The target is a DUF2487 domain-containing protein, or possibly one domain of it. Its site combines the aromatic side chains of F and W with helical surfaces rich in charged and polar groups.

The target's sequence: MKWIVKDVEQFEQAREYVDTGVIPLLSISAAKEMKTVVEQGEFIELLSMELEREYKGRVLLLPAFTYLVESQKNEKGRLQEWTNHLQKQGFKHIAYVTSDFSWKEDMQELQGDLFWFPSLALEQFSDQAKREVIHAHIKNIMVTLEEKWGR

The starting design, a minibinder of 92 residues: SSEDVEKLKEIIKEIIEEAMESSGGDISKIMQKVMDELFELKKKYGKDAIIDAAEEIIEELEEEEPDEEEEKKKKILKMIAKIYRVNYEADV

Predicted starting complex, target first:
Amino acid sequence: MKWIVKDVEQFEQAREYVDTGVIPLLSISAAKEMKTVVEQGEFIELLSMELEREYKGRVLLLPAFTYLVESQKNEKGRLQEWTNHLQKQGFKHIAYVTSDFSWKEDMQELQGDLFWFPSLALEQFSDQAKREVIHAHIKNIMVTLEEKWGR
Amino acid sequence: SSEDVEKLKEIIKEIIEEAMESSGGDISKIMQKVMDELFELKKKYGKDAIIDAAEEIIEELEEEEPDEEEEKKKKILKMIAKIYRVNYEADV
């Protein structure tokens, strides 16, 4: 399920099955490392969209949680608020998808599962090659999520 | 100390080699394993020591004749340094 009106209109009928929230964690910067930060964001957005497509009946893809890369240490409380809200609304599983490894230090205080992936320089790949790489990463996420869903 | 830096470099080399062996050449899987192991080293040695050690290993590898395995190790080390600079910039 995407964050669009068309999908939400059917949500009440699917509420029992759509029990996993996916929150993309997307950093921004216009400083020296801007290109790397933009590459990280492009990769995570593409990965998150394909993950929703594979699990359309079970996953709600949220808008990206967006933050300044230099201020990531200050964002834990806001992400916890998103997580708490989704849990209160019946989302039993929360997945964070990111290329920003610094979030690993906050996982003891966050109740979701962190899925970190190194970003790829996607501009060097054809559209078909991008999908193949992204599909391989989705398989890795699927193993972990399916294991949690079967518990 | 100089002994501590050489020790850190040896640990990083072992982490990379083990990850390459177990991951069948998949760069993303290699990086996931390497970064998980480096997470504990960062607590002990700090961000700057890991960056410095990675760059010293890169310099050592550039003094050798290139081969496919050495080029892959350099790529992994460059990714480590880049991640630590970008995603731990605010870390003190």

Everything said here about binding is inferred from predicted structures, and neither the structures nor the outcomes were measured.

At the start, the binder's helix 2 lies along the target's F101, W116 and P118, reaching H137 at one end and K104 and E105 at the other. Helix 4 meets the target's E33, T36, E39 and W116, and the binder's tail runs past target residues E70, K73 and S102. The starting design is our running best until a trial outranks it.

What happens if we lengthen an acid on the binder's helix 2 with D36E? The design ranks about the same. Either acid forms a salt bridge with the target's K104, so this pairing seems to tolerate an extra methylene. Elsewhere, binder R85 settles against target E33, while binder N87 lets go of target Q40 and D100. We keep D36.

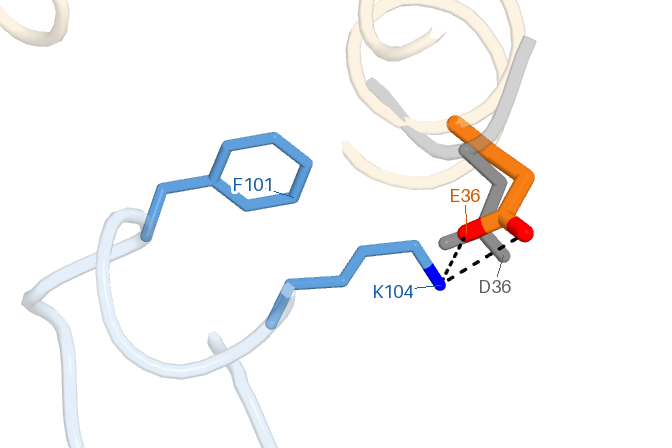
D36E beside the target's F101 and K104, with the old side chain in gray, the new one in orange and target residues in blue. Dashes in these pictures mark polar contacts in a single prediction; a bond that most other predictions lack is treated as absent in the text.

How does K29L fare, trading charge for a hydrophobic group on the same helix? Predicted binding is essentially unchanged. Lysine and leucine alike only graze the target's N140, so leucine probably finds little surface to bury. Binder S28 slips off target P118, and the mutation is left behind.

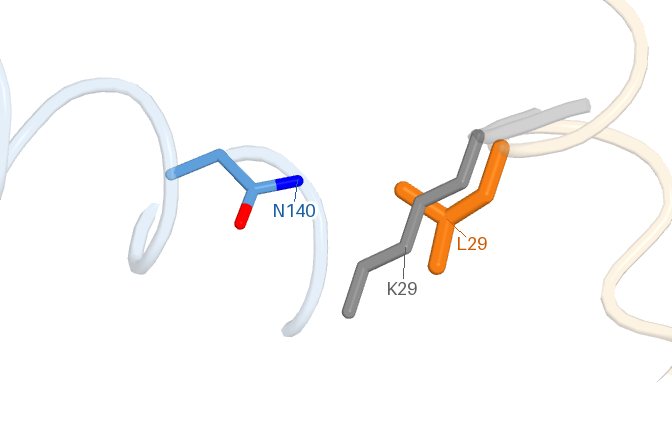
K29L and the target's N140.

What does the calculation make of V86I, on helix 4? It has no real preference. Valine rests on the target's T36 and E33, and isoleucine extends that contact to V37. Binder N87 again parts from target Q40 and D100. There is room for the extra carbon but no evident reward, so V86 stays.

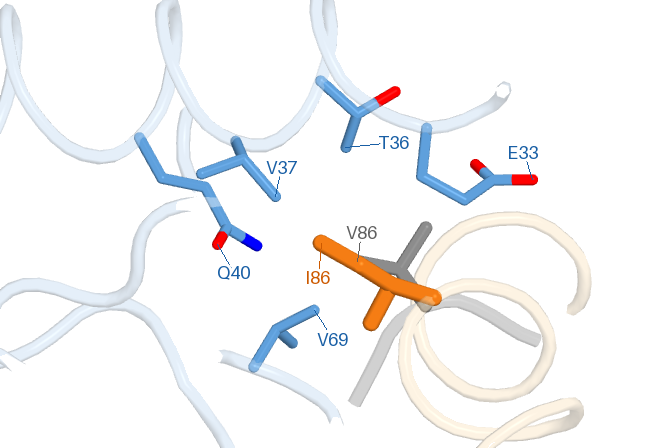
V86I among the target's E33, T36, V37, Q40 and V69.

Now suppose the tail carries E89F: where does it rank? Level with the running best. The glutamate sits near a like charge, the target's E70, and phenylalanine removes that pairing but hardly touches E70 itself. Binder V86 loses target E33, and binder N87 loses some of its hold on target Q40 and D100. Any relief from repulsion may be small or offset, and we retain E89.

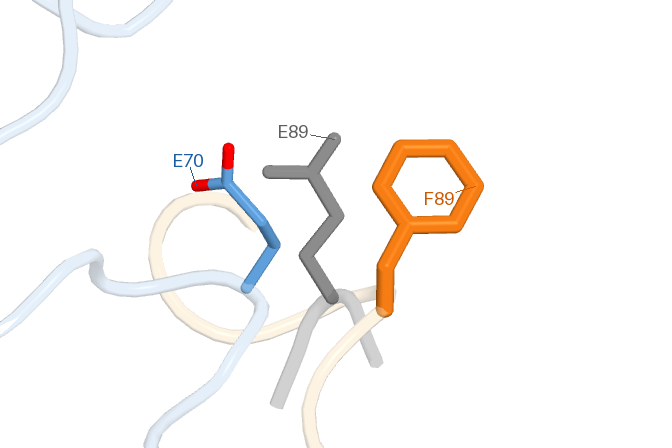
E89F next to the target's E70.

What about S28T/M31F on helix 2 together with M79P on helix 4? Predicted binding is far weaker. In the running best, binder S28 hydrogen-bonds to target H137, M31 lies on target W116 and P118, and M79 brushes P118. The variant cannot be placed reliably on the target, so we have no new contacts to read. Proline lacks a backbone NH and could disrupt helix 4, but this trial cannot separate the mutations, and all are dropped.

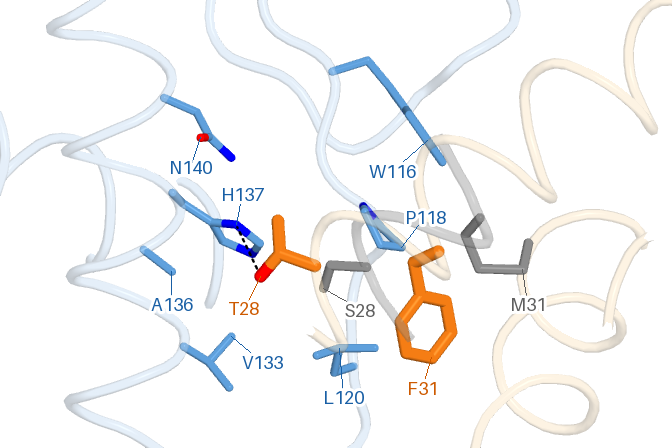
S28T/M31F, with target residues including W116, P118 and H137.

How does a large aromatic do on helix 2, as in Q32W? It ranks lower. Glutamine both leans on the target's W116 and hydrogen-bonds to its backbone, whereas tryptophan keeps only the packing. Binder S28 and N87 also lose contacts, though R85, V86 and Y88 gain some. A plausible reading is that this backbone wants a well-placed polar partner more than added bulk, and Q32 remains.

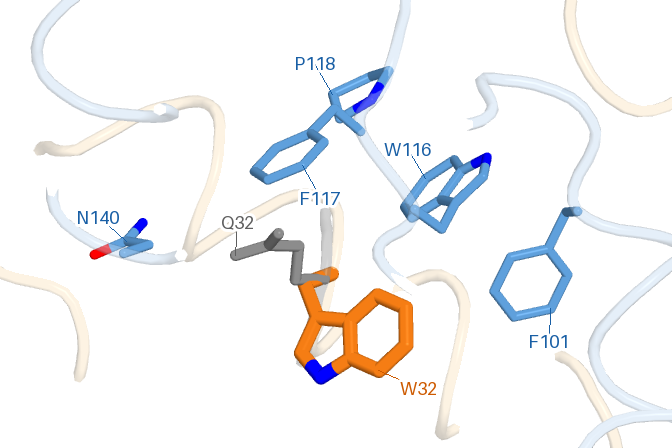
Q32W near the target's W116, F117 and P118.

What comes of I57L, which moves a side-chain branch in helix 3? The calculation favors it, and it becomes the running best. Neither residue has a lasting contact with the target. The differences appear in the tail, where binder Y88 now packs against and hydrogen-bonds to target E105, and binder D91 no longer sits near that like charge. Leucine generally suits helices better than isoleucine and may adjust the binder's own packing, though that link is an inference.

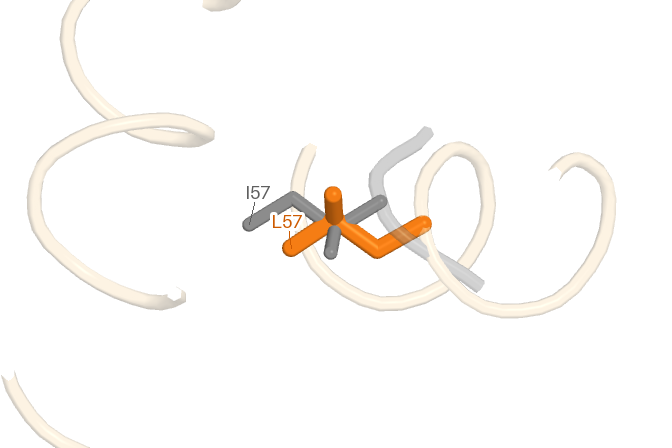
I57L, with no target residue close enough to be drawn.

With L57 in place, what does P66L do in a binder loop? The ranking barely moves. Neither proline nor leucine engages the target steadily, and the interface stays as it was. The loop apparently manages without proline's rigidity, but nothing is gained, so P66 stays.

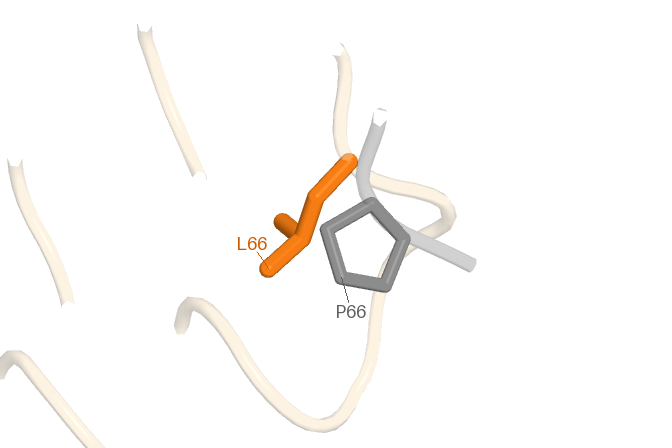
P66L, with no target residue near enough to show.

Where do we land with M79K/I83L/V86P, all on helix 4? Far below the running best. Beforehand, binder M79 packs against target P118, I83 against W116, and V86 against E33 and T36; afterwards, the prediction finds no dependable arrangement of the complex. A charge at a hydrophobic contact could be costly, as could a proline in the helix. We cannot tell which mutation matters most, and none is kept.

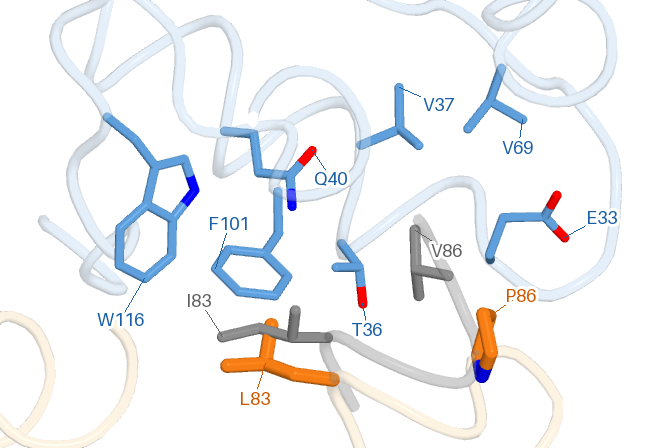
V86P/I83L, with target residues including E33, T36, F101 and W116.

What if we combine Q32N on helix 2, A54M on helix 3 and E89K in the tail? The calculation strongly disfavors the set. Asparagine preserves both the packing and the backbone hydrogen bond at target W116. Position 54 stays clear of the target, and K89 ends the repulsion with target E70 without finding a steady partner. Binder N87 loses its backbone hydrogen bond to target S102, while binder S28 and Y88 lose packing on P118 and E105. Those shifts may contribute, but no single mutation can be blamed, and we discard all three.

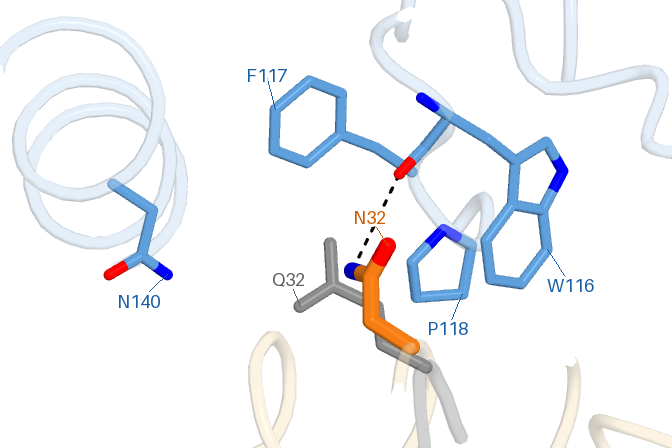
Q32N alongside the target's W116, F117 and P118.

How is a smaller, more polar residue received on helix 4, in I83T? Predicted binding holds about steady. Isoleucine touches the target's W116, while threonine touches F101 instead. Binder Y84 also reaches F101, and binder K82 and R85 engage target E39 and E33, as binder N87 releases Q40 and D100. These exchanges may roughly cancel, and we stay with I83.

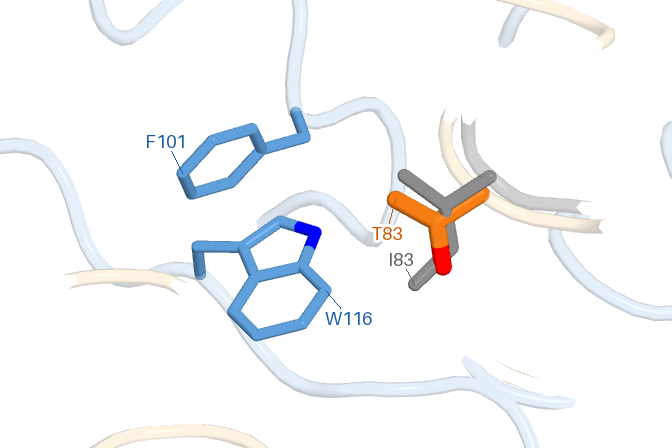
I83T with the target's F101 and W116.

What is the result of I15L/S28N/M79L, spread over helices 1, 2 and 4? Predicted binding is stronger, and all three enter the running best. Position 15 has no steady target contact before or after. N28 packs against target H137, giving up serine's hydrogen bond there and its contact with P118. L79 also leaves P118 and only skims target S119.

Meanwhile binder K82 forms a salt bridge with target E39, I83 reaches F101 and R85 meets E33, while binder N87 leaves Q40 and D100. Helix 4 may be better seated, but similar shifts brought no gain with I83T, so the explanation is incomplete. The credit belongs to the set.

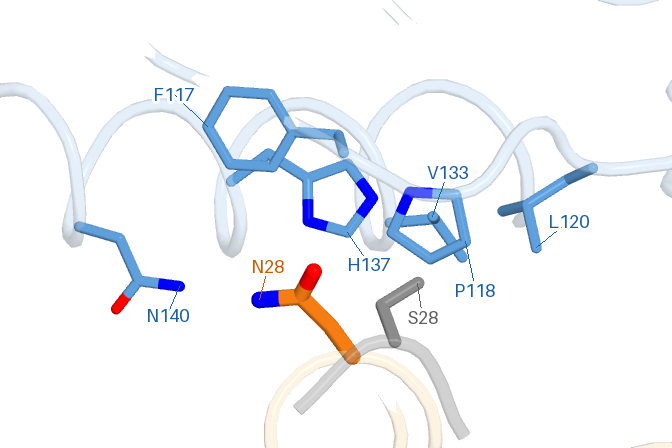
S28N, with target residues including F117, P118 and H137.

What follows from K42R, which swaps one positive side chain for another on helix 2? The design drops in rank. Both residues form a salt bridge with the target's E105, and binder V86 even adds a contact with target V37. The contacts do not explain the decline, but they warn us that keeping a charge pair does not make a swap harmless. K42 is retained.

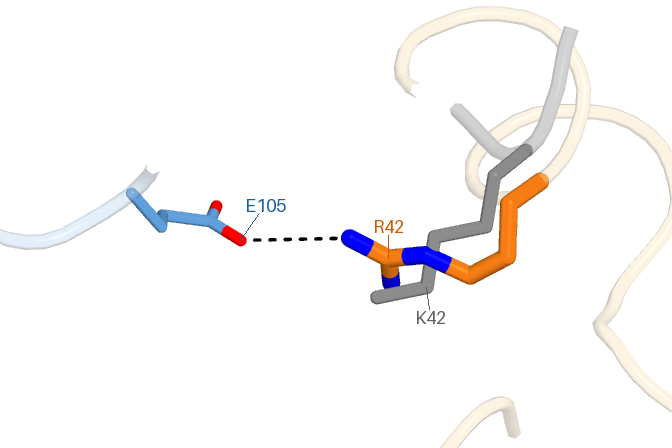
K42R and the target's E105.

How about F39M, one helical turn away? This ranks higher and takes over as the running best. Phenylalanine lies against the target's F101, K104 and E105; methionine keeps F101 and E105 but leaves K104. Binder N87 gains a hydrogen bond to target E105. A slimmer, flexible side chain may fit better where an aromatic surface meets charged residues, allowing the tail to settle.

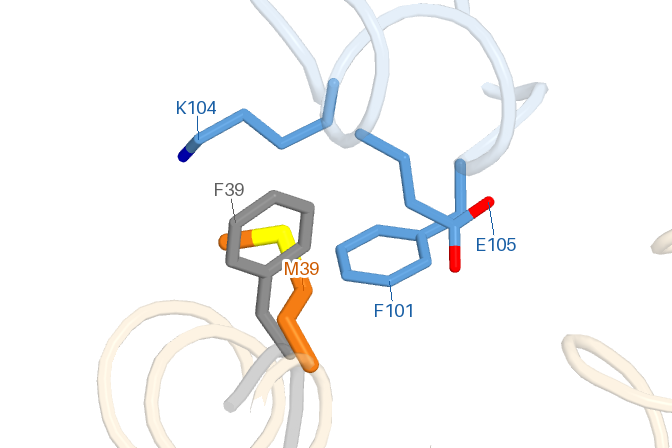
F39M against the target's F101, K104 and E105.

What do we get from D26A, in the loop leading into helix 2? Weaker predicted binding. Neither residue keeps contact with the target, and the interface merely gains packing between binder Y84 and target F101, which does not account for the result. Aspartate often caps the beginning of a helix, so alanine may remove support within the binder. We keep D26.

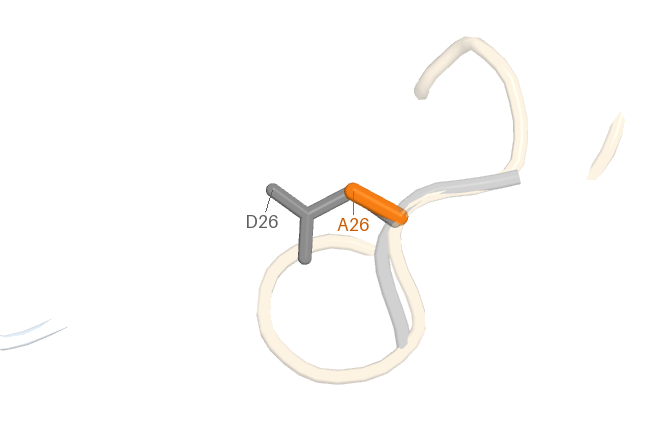
D26A, with no target residue within drawing range.

And N87V, at the start of the tail? It is heavily disfavored by the calculation. In the running best, asparagine hydrogen-bonds to the target's S102 and E105, and with valine the complex has no trustworthy predicted pose. Valine's side chain cannot make hydrogen bonds, and its branching restricts the backbone shapes available to a loop. Either could matter, and since this mutation stands alone, the loss traces to position 87. The asparagine stays.

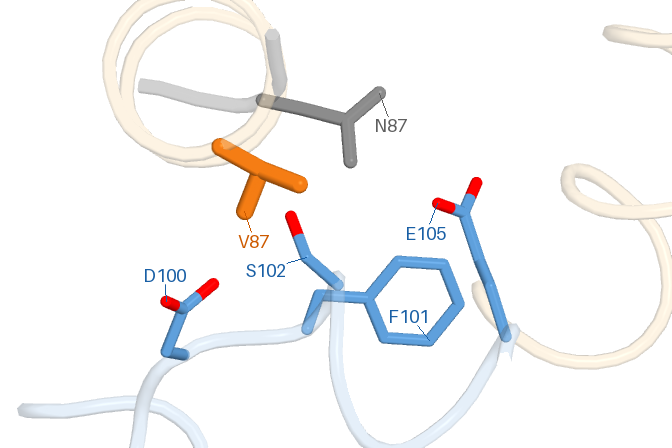
N87V, laid onto the earlier design's pose, with the target's D100, F101, S102 and E105.

What happens when K82E reverses a charge on helix 4? The variant ranks below the running best. Lysine forms a salt bridge with the target's E39, while glutamate only rests against T36. Binder N87 trades its bonds to target S102 and E105 for Q40, and binder Y88 leaves target V69. Binder M31 and M39 add packing on W116 and K104, evidently too little to compensate. Losing the opposite charge beside E39 is a likely cause, so K82 stays.

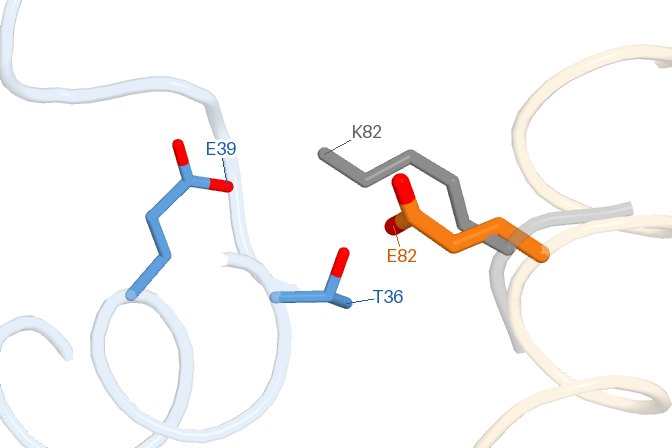
K82E near the target's T36 and E39.

The best design overall thus carries I15L/S28N/F39M/I57L/M79L. It ranks far above the start, and its interface is predicted with confidence.

Its sequence: SSEDVEKLKEIIKELIEEAMESSGGDINKIMQKVMDELMELKKKYGKDAIIDAAEELIEELEEEEPDEEEEKKKKILKLIAKIYRVNYEADV

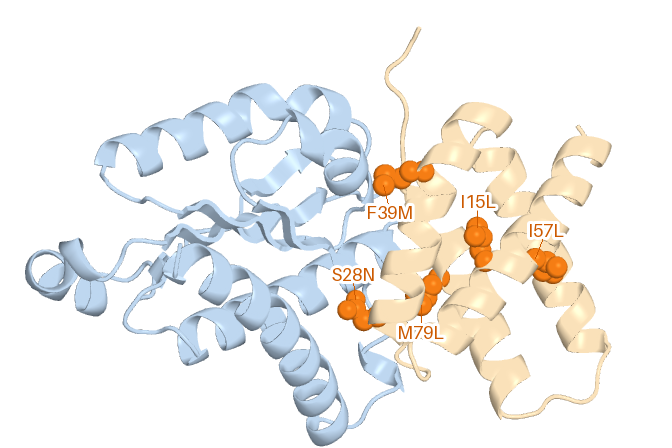
The whole final complex, with the target in pale blue, the binder in pale orange and side chains that differ from the start as orange spheres.

So what does this target want from a binder? The predictions favor hydrophobic cover for its F101 and W116, supplied by binder M35, M39 and I83, with flexible methionine preferred over phenylalanine at 39. Binder M31 covers target P118, and V86 rests on T36 and E33. Threonine is tolerated at 83 and isoleucine at 86.

Around that patch, they favor specific polar partners: binder Q32 for the backbone of target W116, and above all binder N87 for S102 and E105. Complementary charges complete the rim, with either acid at binder position 36 facing target K104, lysine rather than arginine at 42 facing E105, and lysine at 82 facing E39. Away from the interface, they favor D26 and L57, while L15, N28 and L79 are supported only as a group.

The predictions argue against tryptophan at 32, valine at 87 and an acid at 82. Proline in helix 4 is also suspect, although it was only tried alongside other mutations. Hydrophobic residues at the fringe, at binder positions 29 and 89, bring no predicted gain.